# Side-chain swaps in a minibinder against HypC

The site on HypC, a hydrogenase maturation protein from Gammaproteobacteria, poses a problem of mixed chemistry. Leucines, an isoleucine and a tyrosine lie among glutamines, a histidine and an aspartate, so a binder has to cover nonpolar surface while accommodating polar groups that would otherwise face water. Every structure and binding effect described here is computed rather than measured.

Target sequence: MCLAIPMKIIELSNNIANCEAAGVRREVSVQLLLDQTIEVGDYILVHLGYAIQKIPAPDAVASRKTYDDMRAALALSKSPRRGKDHA

Starting binder sequence: SNLEALVVFDSKEVNHQLRKFARVLKKLGEQNGVSDKELEEIVREGMRRGVKMADALASGEERDRLLLRYTMTFSLDLFHEKVKEKN

This is the structural model for those sequences.
Amino acid sequence: MCLAIPMKIIELSNNIANCEAAGVRREVSVQLLLDQTIEVGDYILVHLGYAIQKIPAPDAVASRKTYDDMRAALALSKSPRRGKDHA
Amino acid sequence: SNLEALVVFDSKEVNHQLRKFARVLKKLGEQNGVSDKELEEIVREGMRRGVKMADALASGEERDRLLLRYTMTFSLDLFHEKVKEKN
């Protein structure tokens, strides 16, 4: 399941934002947010190249921390195997 | 259009934002060979999953924010998978 990823707007022009998360920059369409005020420094949730929602900075930080914690936990687990083939 | 007519929630703001999303999704469908019928199926399922997730996690205004977030996220996932099937 792909989750929307919080990114920070670094540069904004027309319907395109240049955004950053974890040192990676991406161009993101902001056409879904046109009737909202957005500006450089704002945090947005990005999915499949689209900004879907503007979010407060504390929420963006909390969401990133949860994702980072989960990723770190998976790296330590040595990928334990499950015996199930069907759900 | 028929796609926007599928969006019927209690909140005027949720309806407004999701109908705007539906308009963008229709444009993306035209660009990627996804029919109106396919888009309706995508949005119905995205809304169903979005409601389920939002209701499980929150209430009030927070629930409405999550409803928007997850409906758009799930709908974009389903749309992306549909586009991949056509390639």

The 87-residue binder meets the site through helices 2 and 4. Each mutant is made from, and compared with, the best design so far, called the reference.

(1) T to M at position 73 replaces a helix 4 threonine that rests against target H47. The swap is predicted to improve binding. The methionine keeps that contact and also reaches target C2, L3, A4 and I52, although binder D77 no longer packs against the histidine. The longer, flexible side chain probably fills nonpolar space beyond threonine's reach. This mutant becomes the reference.

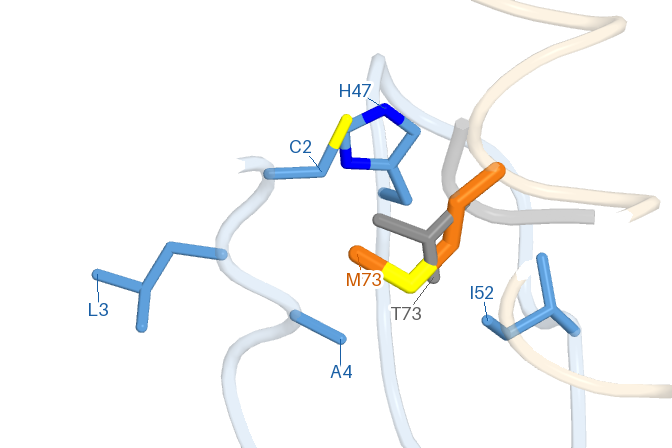
T to M at position 73 with target C2, L3, A4, H47 and I52, showing the old side chain in gray, the new in orange and target residues in blue. Throughout, dashed lines are the polar contacts of just the one model drawn; the description keeps to bonds found in a majority of the models.

(2) F to V at position 74 and L to V at position 76 shrink two helix 4 residues, the first touching target C2 and the second target H47 and Y50. With these swaps, predicted binding suffers badly. No reliable bound arrangement emerges. Lost nonpolar contact is a plausible cause, but neither swap can be singled out.

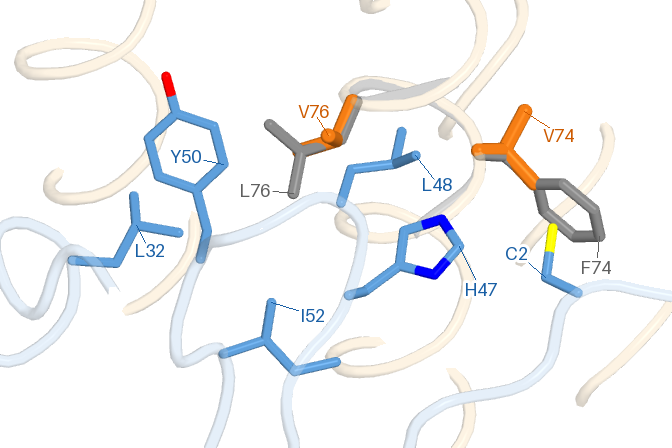
F to V at position 74 and L to V at position 76, overlaid on the reference pose with target C2, H47 and Y50.

(3) L to Q at position 28, in helix 2, accompanies L to R at position 76. Both leucines touch target Y50, and the second also touches target H47. The mutant is predicted to be strongly affinity-lowering. It cannot be placed on the target with confidence, perhaps because polar side chains cover the tyrosine ring poorly.

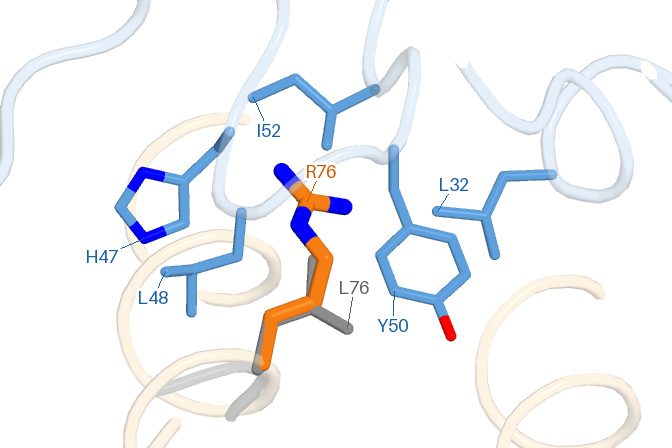
L to R at position 76, overlaid on the reference pose with target H47, L48 and Y50.

(4) H to R at position 16 changes a helix 2 residue that only grazes target D35. The computed outcome is no real change in binding. The arginine finds no lasting partner, which suggests a peripheral position, and the swap is not kept.

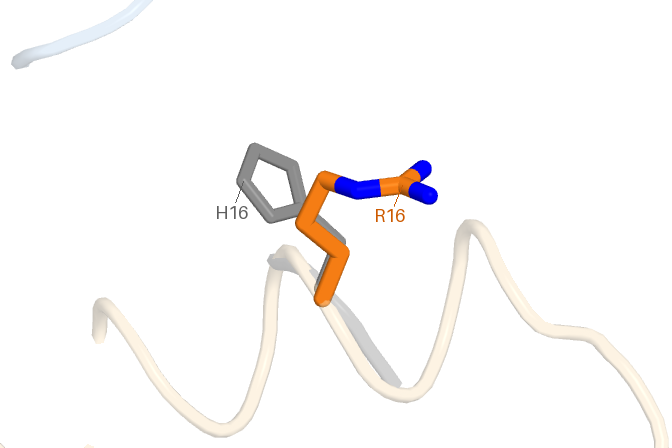
H to R at position 16, with the old binder overlaid on the new pose and no target residue near enough to draw.

(5) Q to R at position 17, in helix 2, is paired with F to W at position 74. The glutamine brushes target Q36, and the phenylalanine lies against target C2. Next to the reference, this mutant is predicted to bind better. The arginine forms a salt bridge with target D35 and leans on target Q36, the tryptophan retains the cysteine contact, and the backbone of binder R65 gains a hydrogen bond to target Q53. Charge pairing may contribute, but the swaps are not separated here. Both enter the reference.

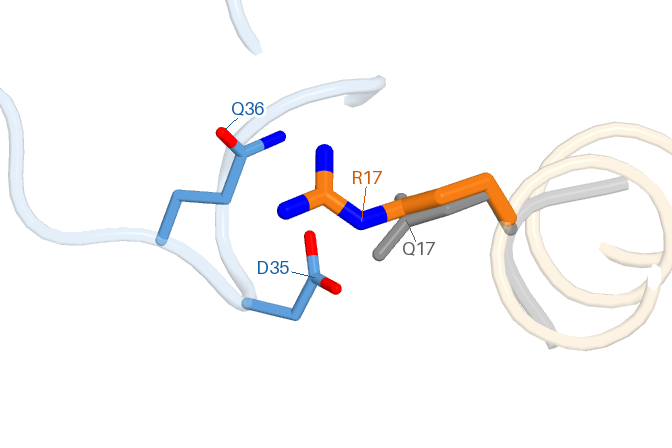
Q to R at position 17 with target D35 and Q36.

(6) M to T at position 73 restores threonine where methionine touches target C2, L3, A4, H47 and I52. The swap weakens modelled binding. Threonine still meets target C2 and H47, and the backbone hydrogen bond to the histidine persists. Contact with target L3, A4 and I52 disappears, supporting the inference that nonpolar reach matters here.

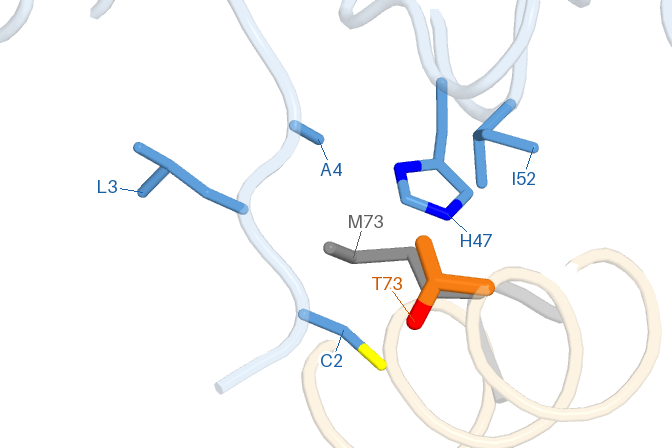
M to T at position 73 with target C2, L3, A4, H47 and I52.

(7) L to N at position 76 alters only the leucine lying against target H47 and Y50. Here, predicted binding suffers severely, and the complex has no dependable geometry. Asparagine is roughly similar to leucine in shape but ends in a polar amide, so these rings appear to need a hydrophobic partner.

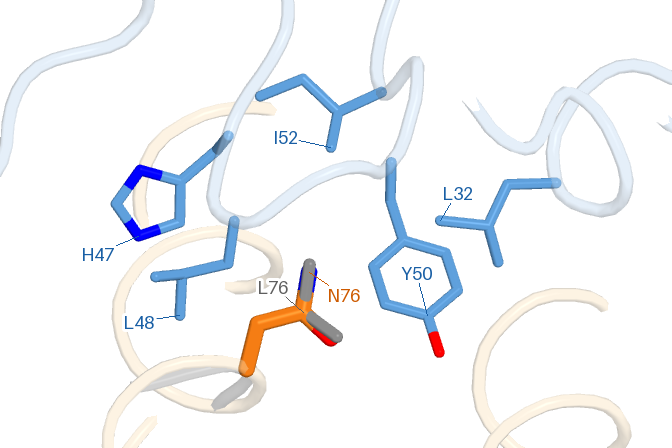
L to N at position 76, overlaid on the reference pose with target H47, L48 and Y50.

(8) M to I at position 53 changes a helix 3 residue with no persistent target contact. The mutant is computed to be affinity-lowering. The isoleucine touches target A73 and binder Y70 meets target M70, while binder R69 stops packing against target Q53. These contacts do not clearly explain the loss, although a β-branched residue might disturb the binder's own packing.

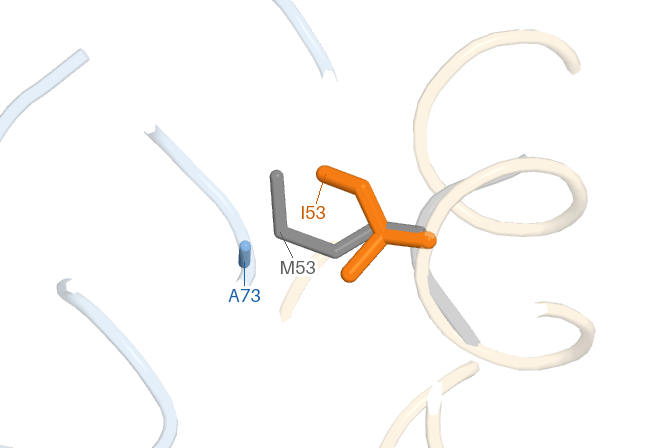
M to I at position 53 with target A73, the old binder overlaid on the new pose.

(9) W to V at position 74 and D to Y at position 77 replace, in helix 4, a tryptophan touching target C2 and an aspartate hydrogen-bonded to target H47. The predicted outcome is a large loss of binding. No trustworthy placement results, so new contacts are unknown. Reduced cover of the cysteine, loss of the hydrogen bond or crowding by tyrosine could each contribute.

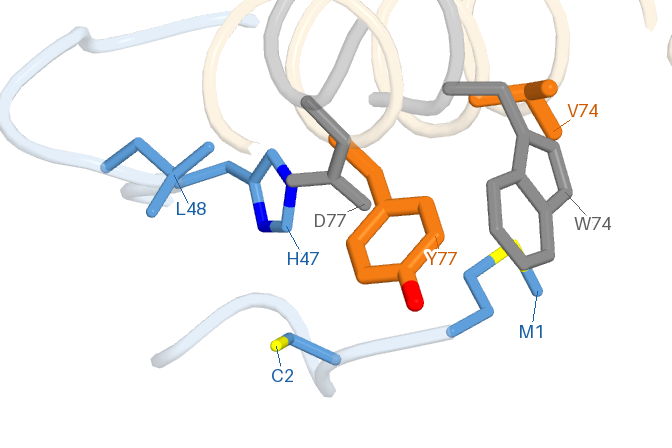
W to V at position 74 and D to Y at position 77 with target M1, C2, H47 and L48.

(10) K to H at position 20 replaces a helix 2 lysine resting against target D35. Compared with the reference, the mutant is expected to bind far better. The histidine keeps that contact, adds packing against target L32 and hydrogen-bonds to the backbone of target Q31. Its compact ring probably suits this target helix by offering a flat face and a polar nitrogen together. Although binder M73 loses its backbone hydrogen bond to target H47, this mutant becomes the reference.

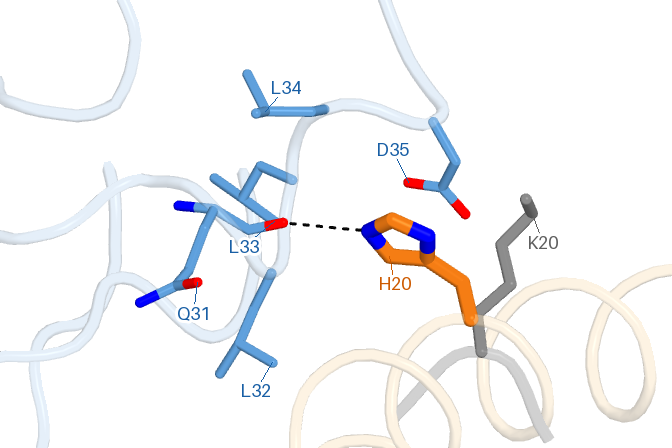
K to H at position 20 with target Q31, L32 and D35.

(11) R to L at position 17 removes the arginine that pairs with target D35. The swap greatly weakens predicted binding. Leucine only skims target Q36, and a new hydrogen bond from binder H16 to target D35 does not compensate. Made alone, this swap points to the salt bridge as an important contact.

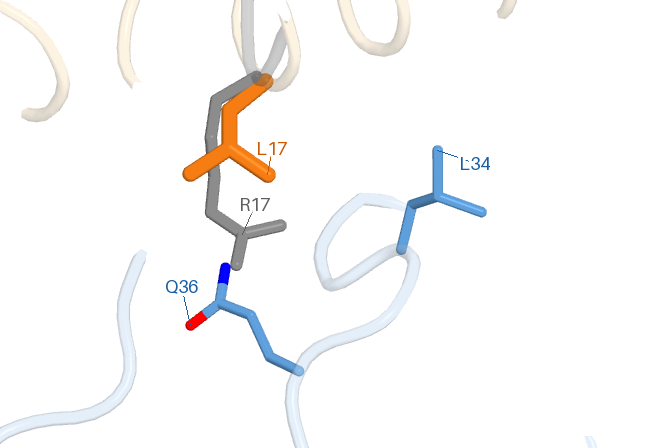
R to L at position 17 with target L34 and Q36, the old binder overlaid on the new pose.

(12) H to R at position 16 recurs, now alongside binder R17 and H20, with the outgoing histidine again just reaching target D35. In this setting, modelled binding is essentially unaffected. The arginine forms a salt bridge with target D35 and a hydrogen bond to its backbone, and binder M73 regains its backbone bond to target H47. A second cation may add little when binder R17 already engages the aspartate. The swap is not kept.

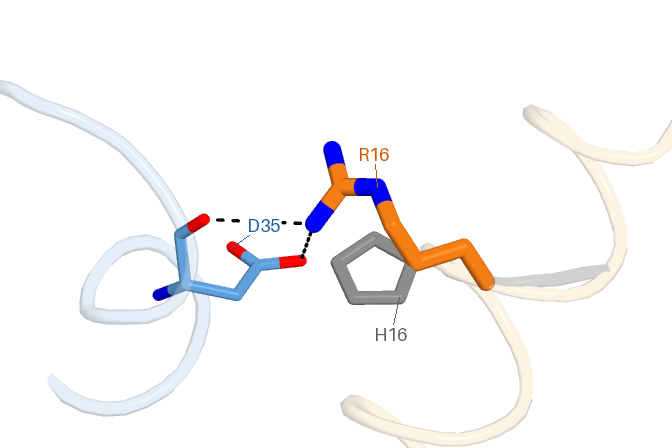
H to R at position 16 with target D35.

(13) F to M at position 21 and V to L at position 24 change two helix 2 residues that touch target L32, the valine also meeting target Q31. The mutant is predicted to be sharply affinity-lowering. Those contacts persist, the leucine additionally reaches target Y50, and binder H16 hydrogen-bonds to target D35. However, binder L28 and R69 lose their packing against target Y50 and Q53, respectively. The altered shapes may shift how the helices sit.

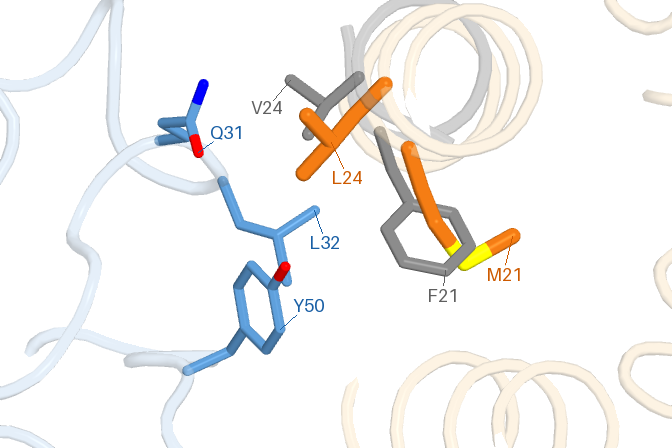
F to M at position 21 and V to L at position 24 with target Q31, L32 and Y50.

(14) L to S at position 68 and D to I at position 77 replace a helix 4 leucine that grazes target Q53 and the aspartate bonded to target H47. The computed outcome is a loss of binding. Serine remains marginal, while isoleucine lies against target C2 and H47 without the hydrogen bond. Binder R17 gains a bond to the backbone of target I52, and the binder M73 backbone gains one to target H47. Losing the aspartate may outweigh these gains, though the serine could share responsibility.

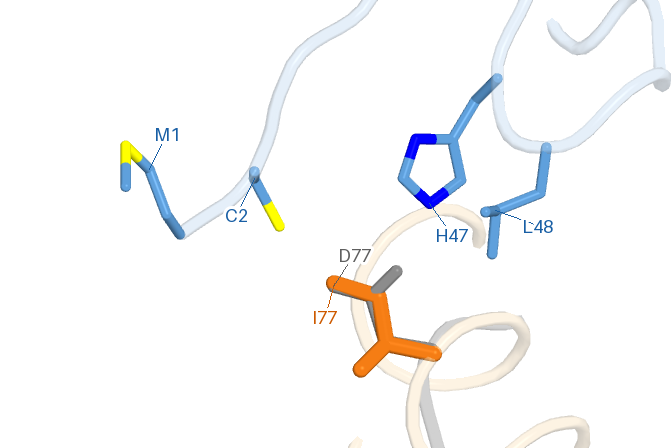
D to I at position 77 with target M1, C2, H47 and L48.

(15) W to L at position 74 trims the side chain covering target C2. Next to the reference, the mutant is predicted to bind about equally well. The leucine touches target M1 instead, as does binder M53, suggesting that the target's N-terminus accommodates different hydrophobic shapes. The reference keeps tryptophan.

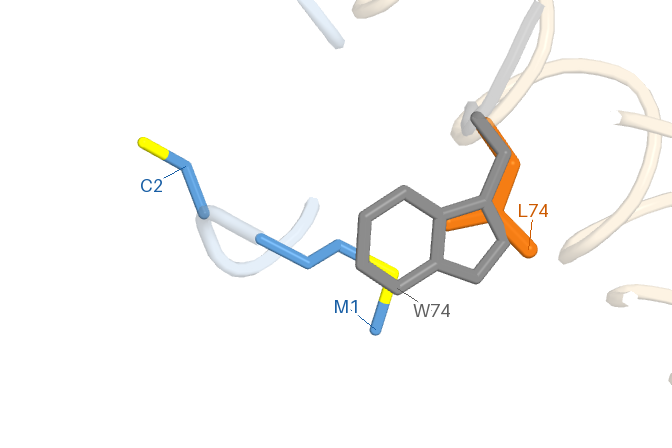
W to L at position 74 with target M1 and C2.

(16) V to L at position 24, now alone, enlarges the residue touching target Q31 and L32. The swap greatly weakens computed binding. Leucine has the same partners, so the contacts offer no explanation, but the space may be too tight for an extra carbon. This swap could be enough to account for mutant 13.

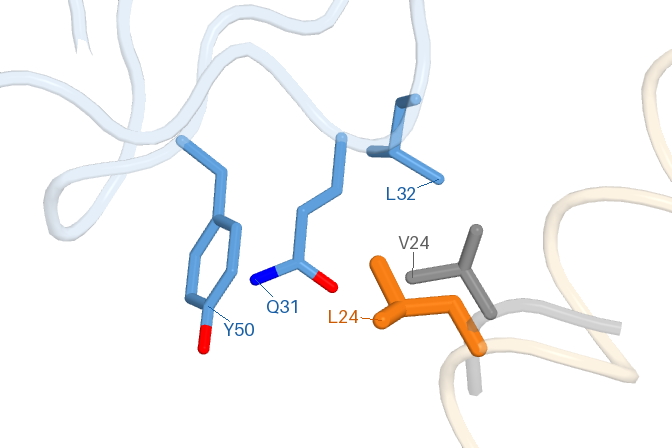
V to L at position 24 with target Q31, L32 and Y50.

(17) R to S at position 65 shortens a helix 4 residue whose backbone hydrogen-bonds to target Q53. With this swap, predicted binding is practically unaffected. Serine keeps the backbone bond and adds another hydrogen bond to the same glutamine. The useful interaction probably belongs to the main chain, and the swap is not carried forward.

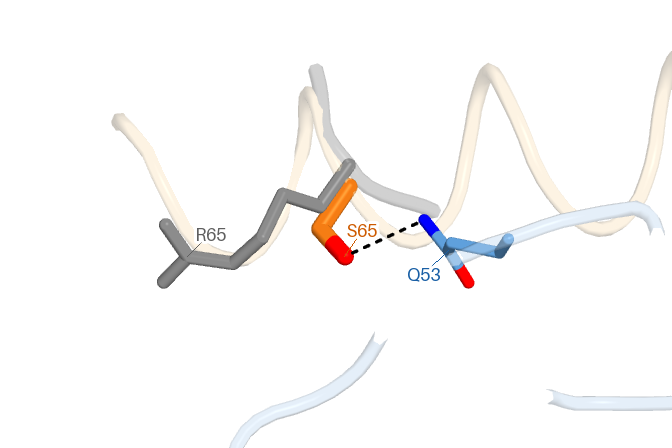
R to S at position 65 with target Q53.

(18) R to M at position 69 replaces a helix 4 arginine that lies across target strand residues L45 and Q53 and hydrogen-bonds to the latter. The mutant is modelled as affinity-lowering. Methionine makes only glancing contact with target L45, I52 and Q53, although binder R65 gains a hydrogen bond to that glutamine. Arginine seems to suit this spot by combining a long aliphatic stem with a polar tip.

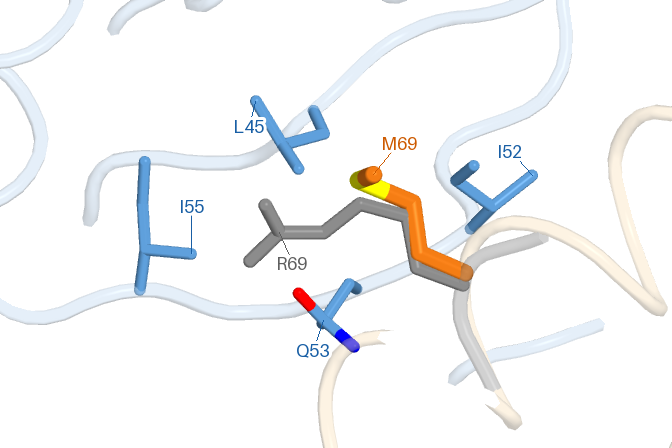
R to M at position 69 with target L45, I52, Q53 and I55.

The best design overall is mutant 10, which carries Q to R at position 17, K to H at position 20, T to M at position 73 and F to W at position 74. It is predicted to bind far better than the start, and its interface is modelled with confidence.

Final binder sequence: SNLEALVVFDSKEVNHRLRHFARVLKKLGEQNGVSDKELEEIVREGMRRGVKMADALASGEERDRLLLRYTMMWSLDLFHEKVKEKN

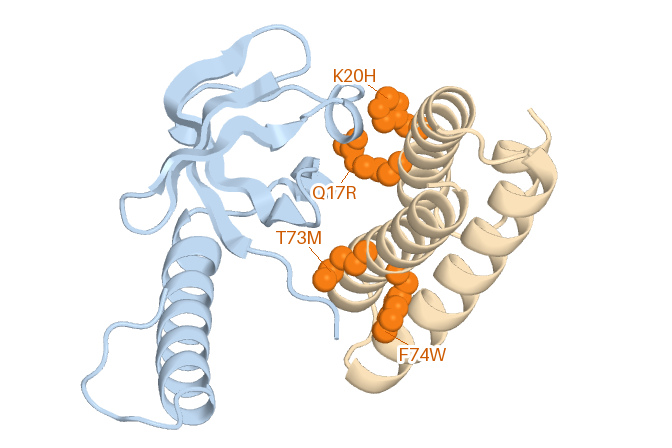
The final complex, with the target in pale blue, the binder in pale orange and side chains that differ from the start as orange spheres.

On binder helix 2, the predictions favor arginine at position 17 to pair with target D35, histidine at 20 to engage target Q31 and L32, and a compact valine at 24. Binder F21 and L28 cover target L32 and Y50, respectively, though neither is varied alone.

On binder helix 4, they favor arginine at position 69 against target L45 and Q53, a long nonpolar methionine at 73 spanning the target's N-terminus and I52, and leucine at 76 against target H47 and Y50. Aspartate at 77 appears worth keeping, on evidence from paired swaps only. Binder position 74 accepts tryptophan or leucine, and positions 16 and 65 tolerate the swaps tried.

The predictions argue against leucine at binder position 17 or 24, isoleucine at 53, methionine at 69, threonine at 73 and a polar residue at 76.